# Changes to a minibinder designed against a hydrolase

Target hydrolase: MDIPSSFIIHESRYWILNQRMDSALPGYLMLSAKQMTNSLAALPLEAQAELGMLQARIQHAIEADLRPKRLYIGRFGHDAGYSIHFHFIPVYDWVEALFWLDERYRLLQTFGSIDSALLQTDGAELMLFVWREFCERPVPPPVQGPCVDDVIAALRSALDCELPH

Starting minibinder: MSFFRGDGGMSDFDLEILAEAHDVAYRYRYGGRDIDETIRELRRVYEKALNYSDNEALVFMLERALEILEEERREERR

All structures and outcomes described here are computational predictions, and none has been tested experimentally.

## R5A/D7N

R5A/D7N was predicted to destabilize the complex, and the starting sequence remained the working design. In the binder's N-terminal loop, D7 had hydrogen-bonded to target H85 and H87, whereas N7 only brushed them. A neutral amide may suit these histidines less well than a carboxylate. A5 also lost R5's faint contact with target D79, so either change could have contributed.

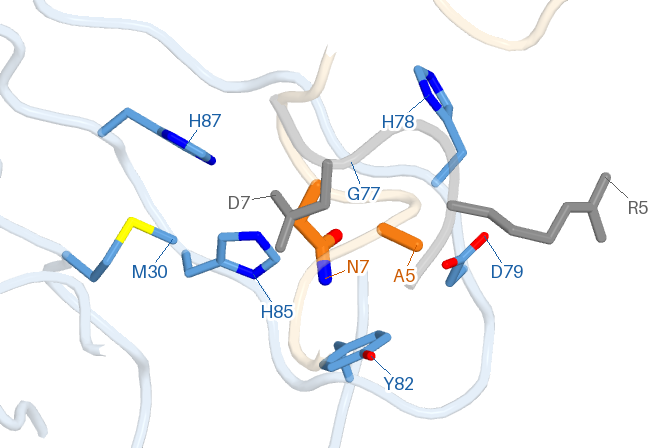
R5A/D7N near target D79, H85 and H87, with old side chains in gray, new ones in orange and target residues in blue. These views use one predicted model apiece and draw its polar contacts as dashes; the text goes by what most predictions agree on, which may be fewer bonds.

## D7Y/L18F

With D7Y/L18F, predicted binding was far weaker, and the pair was dropped. No reliable pose emerged. Aromatic rings had replaced both the aspartate bonded to the target histidines and a helix 1 leucine resting against target R104 and Y105. Crowding at either site was plausible but could not be confirmed.

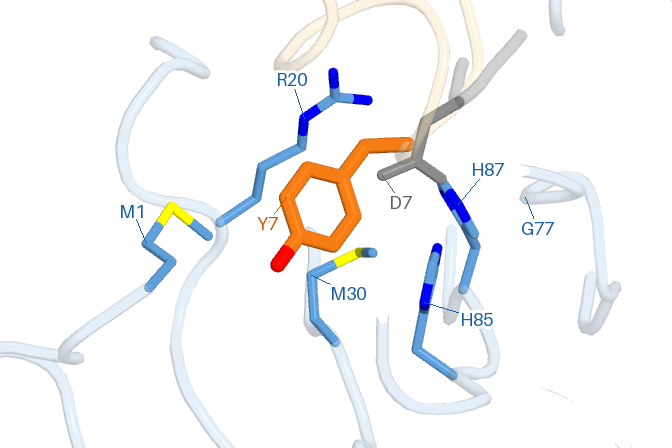
D7Y with target R20, G77, H85 and H87.

## L18I/L58F

L18I/L58F scored far below the working design and was discarded. Binder L18 had met target R104 and Y105, while L58 in helix 3 had met target L128. Both replacements were hydrophobic, suggesting a problem of shape, but the pose was too uncertain to locate it.

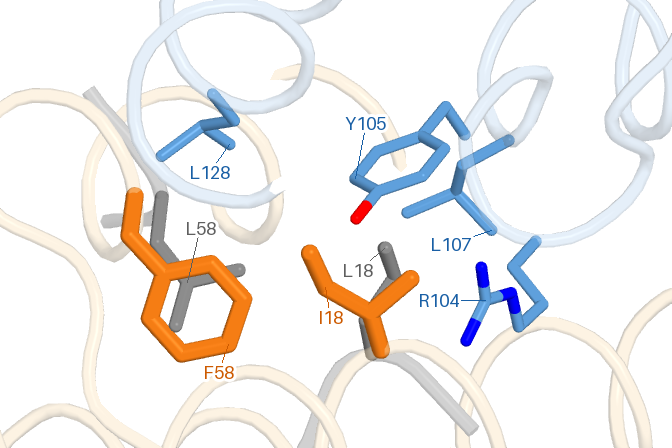
L18I/L58F with target R104, Y105, L107 and L128.

## G9H/H22R

G9H/H22R came out ahead in the prediction and became the working design. Loop residue G9 had only grazed the target, whereas H9 hydrogen-bonded to its R20 and E136. In helix 1, R22 kept H22's bond to the target E103 backbone, adding a salt bridge to that glutamate, a hydrogen bond to T110 and contact with R104. Both larger side chains reached new polar partners, and either could explain the gain.

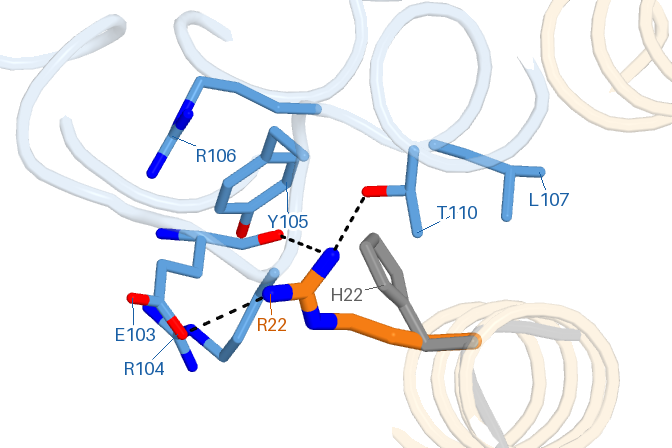
H22R with target E103, R104 and T110.

## R5D/L69F

Predicted binding was reduced by R5D/L69F, which was not kept. D5 gained contacts along the target loop around G77 and Y82, but brought its negative charge close to target D79, a likely source of repulsion. In helix 3, F69 lay against target F111 as L69 had, with no new partner for its added bulk.

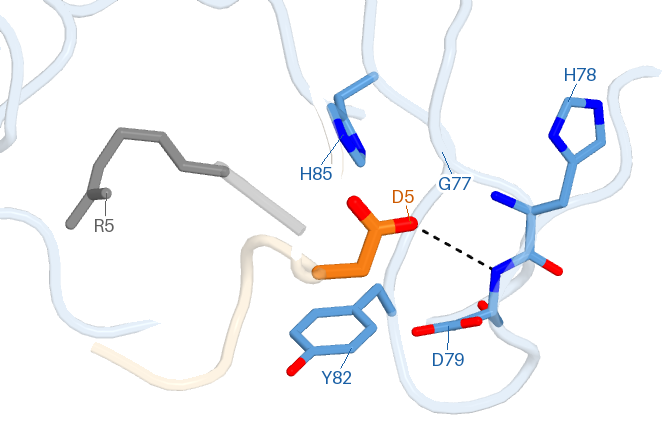
R5D near target G77, D79 and Y82, with the old binder overlaid on the new pose.

## F3R/F4R

F3R/F4R left predicted binding essentially unchanged and was not adopted. In the binder loop, R3 gave up F3's contact with target D2 and only skimmed target Y82. R4 settled against Y82, where F4 had lacked a stable partner. Neither arginine formed a salt bridge, and the exchanged contacts may have balanced out.

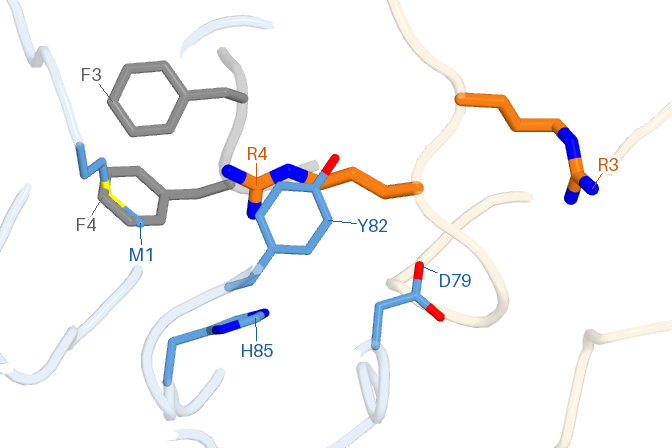
F3R/F4R near target D79 and Y82, with the old binder overlaid on the new pose.

## F3R/M61L

F3R/M61L was predicted to stabilize the complex, and both changes entered the working design. R3 made no persistent target contact. In helix 3, L61 retained M61's contacts with target L107, L108 and E125 but lost L128. The contacts did not explain the gain, although a less flexible side chain might suit this largely hydrophobic patch. The previous design made F3R the less likely cause without excluding it.

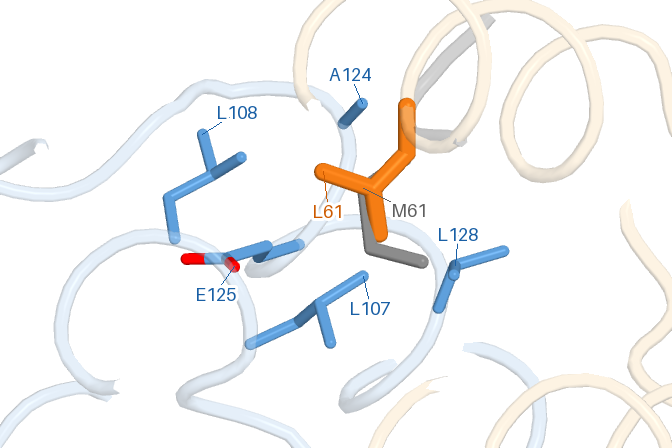
M61L with target L107, L108, E125 and L128.

## D7F/A57D

D7F/A57D fell far behind in the prediction and was set aside. F7 rested against target Y82 and H85 but could not reproduce the aspartate's hydrogen bonds to H85 and H87. In helix 3, D57 touched target W131 as A57 had, placing a charge in nonpolar surroundings. Lost hydrogen bonds and the cost of desolvating a carboxylate were both plausible causes.

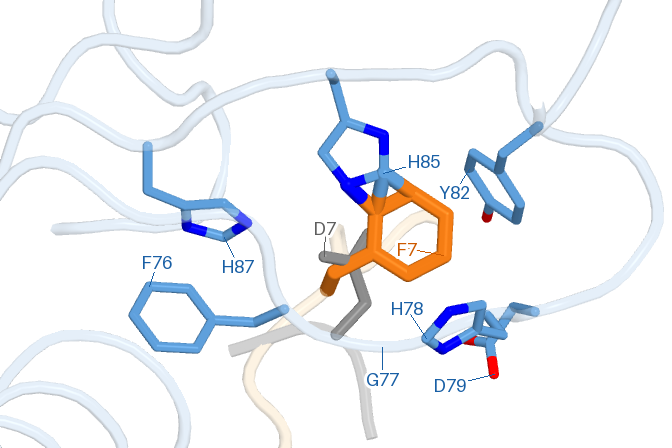
D7F with target Y82, H85 and H87.

## F4N/A57V

Predicted binding was stronger with F4N/A57V, and the pair was carried forward. Unlike F4, N4 engaged the target loop, touching G77 and Y82 and hydrogen-bonding to the backbone of H78 and D79. Neighboring binder R5 gained a salt bridge to D79. V57 extended the alanine's contact with target W131 to F76, A124 and L128, apparently filling a hydrophobic recess. The two contributions could not be separated.

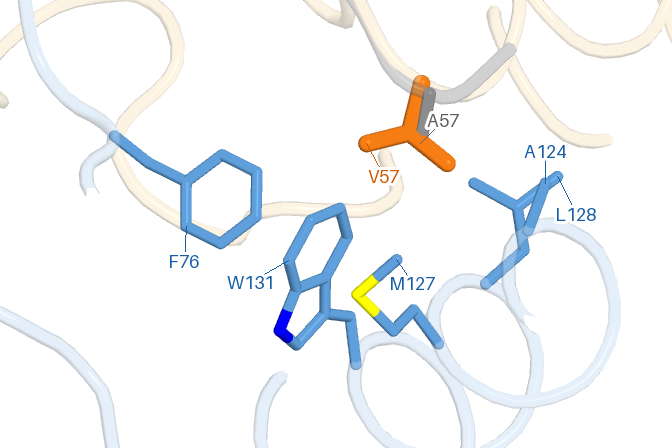
A57V with target F76, A124, L128 and W131.

## D7N/M10Y

D7N/M10Y was predicted to destabilize the complex severely and was rejected. N7 lost the histidine bonds and had no lasting target contact. Loop residue M10 had nestled against target L128, W131 and R132, whereas Y10 left the first two and reached toward E133, E136, R137 and P138. Binder N4 and R5 also lost backbone bonds to target D79, suggesting that much of the loop had come unseated.

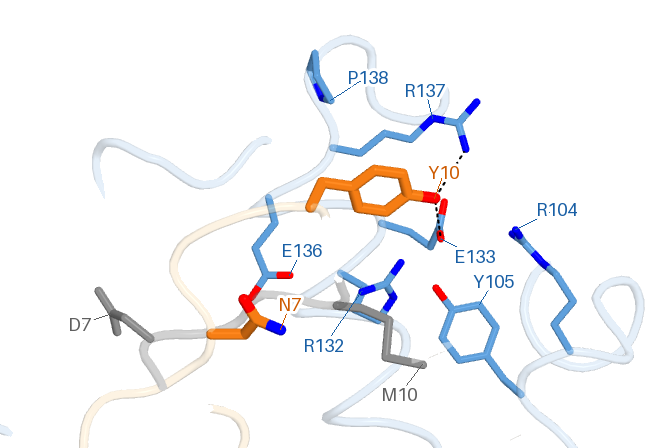
D7N/M10Y with target R132, E133, E136 and P138, with the old binder overlaid on the new pose.

## R29Q/L62V

R29Q/L62V scored level with the working design, which stayed as it was. In helix 1, Q29 hydrogen-bonded to the backbone of target T110, replacing R29's bond to G112. One backbone partner apparently served as well as the other. In helix 3, V62 was as marginally in touch with target L107 as L62 had been.

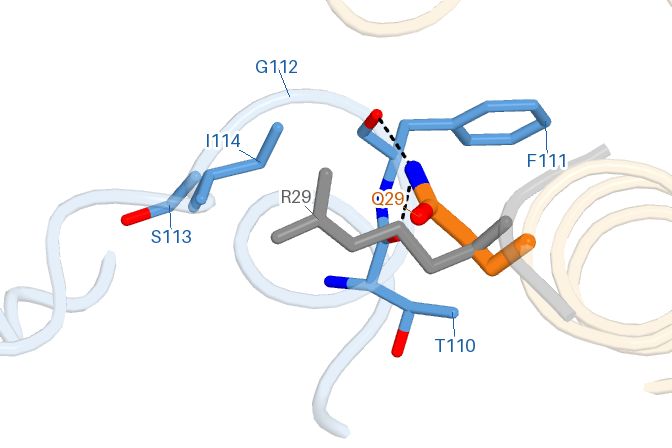
R29Q with target T110, F111 and G112.

## H9K/L69W

For H9K/L69W, predicted binding was greatly reduced, and neither change was retained. K9 traded H9's hydrogen bond to target E136 for a salt bridge to target D22, but approached the like-charged R20. W69 stayed against target F111 and bonded to its backbone, while binder N4 lost contacts with target G77, D79 and Y82. Repulsion at position 9 or excess bulk at 69 may have disturbed the fit.

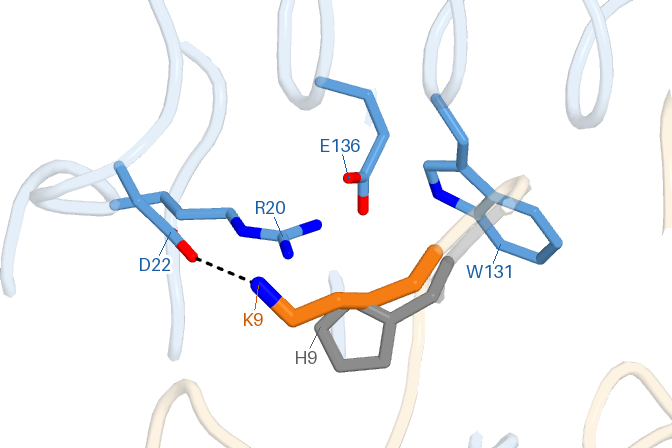
H9K with target R20, D22 and E136.

## A21G/R29N

A21G/R29N made no clear difference to predicted binding and was not taken up. Removing the methyl group at position 21 in helix 1 loosened its contact with target L107, while N29 bonded to the backbone of target T110 in place of G112. Unless the effects cancelled, neither original side chain was essential.

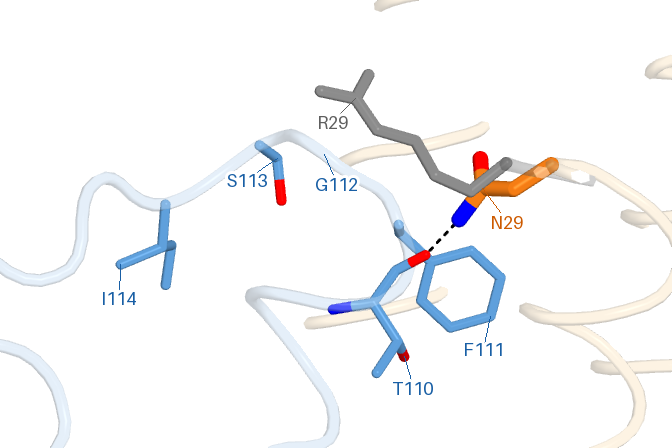
R29N with target T110, F111 and G112.

## S2P/A25G

S2P/A25G came out about even in the prediction, leaving the working design unaltered. P2 preserved the loop's hydrogen bond to target Y82, which used the binder backbone and so did not need serine. In helix 1, G25 retained only a trace of A25's contact with target T110 and F111, suggesting that this methyl group contributed little.

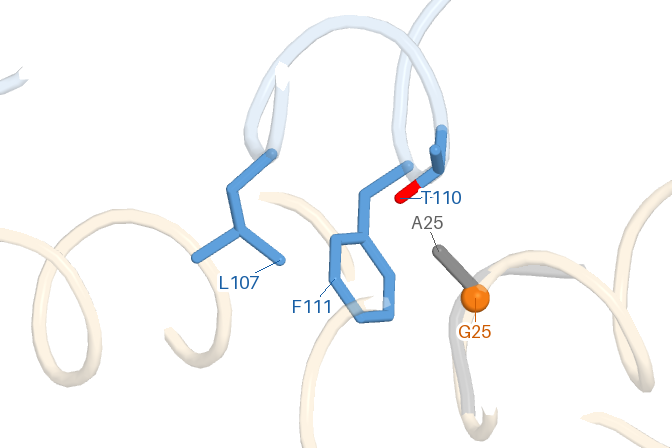
A25G with target L107, T110 and F111.

## L15M/R29N

Predicted binding was unchanged with L15M/R29N, and the pair was not kept. In helix 1, the longer M15 added target R104 and Y105 to L15's contact with R132. N29 again bonded to the target T110 backbone, and binder Y26 lost its contact with that threonine. Touching more of the target brought no evident net benefit.

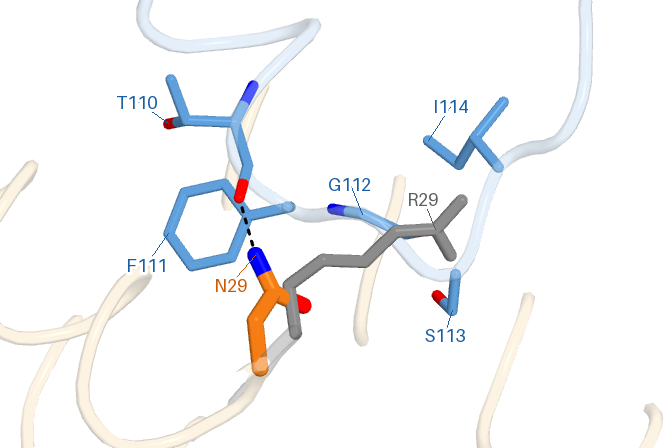
R29N with target T110, G112 and S113.

## E56M/L61I

E56M/L61I scored about the same as the working design and did not replace it. In helix 3, M56 lost E56's hydrogen bond to target H78. I61 kept target L108 and E125 while exchanging L107 for A124 and L128. The patch seemed to accept either branched side chain, although offsetting effects remained possible.

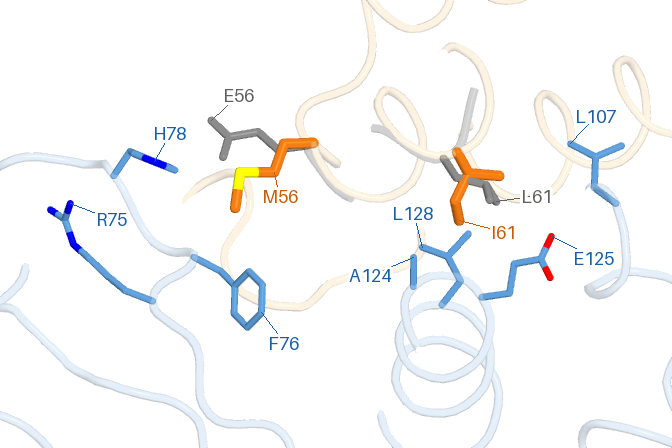
E56M/L61I with target H78, L107, A124 and L128.

## Final design

The best design combined F3R, F4N, G9H, H22R, A57V and M61L. It scored far above the starting design, with a confidently predicted interface.

Final sequence: MSRNRGDGHMSDFDLEILAEARDVAYRYRYGGRDIDETIRELRRVYEKALNYSDNEVLVFLLERALEILEEERREERR

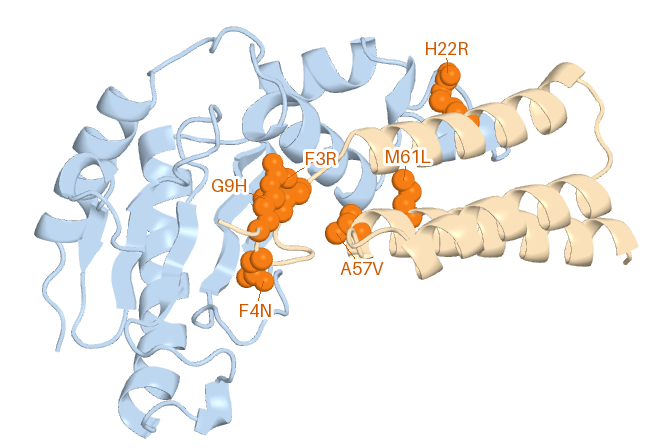
The final complex, with the target in pale blue, the binder in pale orange and side chains differing from the start as orange spheres.

## What the predictions favored

The predictions favored a binder loop matched to the target's polar groups. Aspartate at position 7 bonded to target H85 and H87, and every design replacing it scored lower, though always alongside another change. Binder N4 bonded to the backbone of target H78 and D79, R5 paired with D79, H9 bonded to E136, and M10 supplied nonpolar contact with L128 and W131.

On the binder helices, the preference was for moderately sized aliphatic side chains: valine at 57 against target F76 and W131, leucine or isoleucine at 61 near L108, and leucines at 18, 58 and 69 against Y105, L128 and F111, respectively. Binder R22 added a salt bridge to target E103. Positions 2, 15, 21, 25, 29, 56 and 62 tolerated the changes tried.

With the caveat that all changes were paired, the predictions argued against aromatic replacements at binder positions 7, 10, 18, 58 and 69, a carboxylate at 57, and like charges facing target D79 or R20.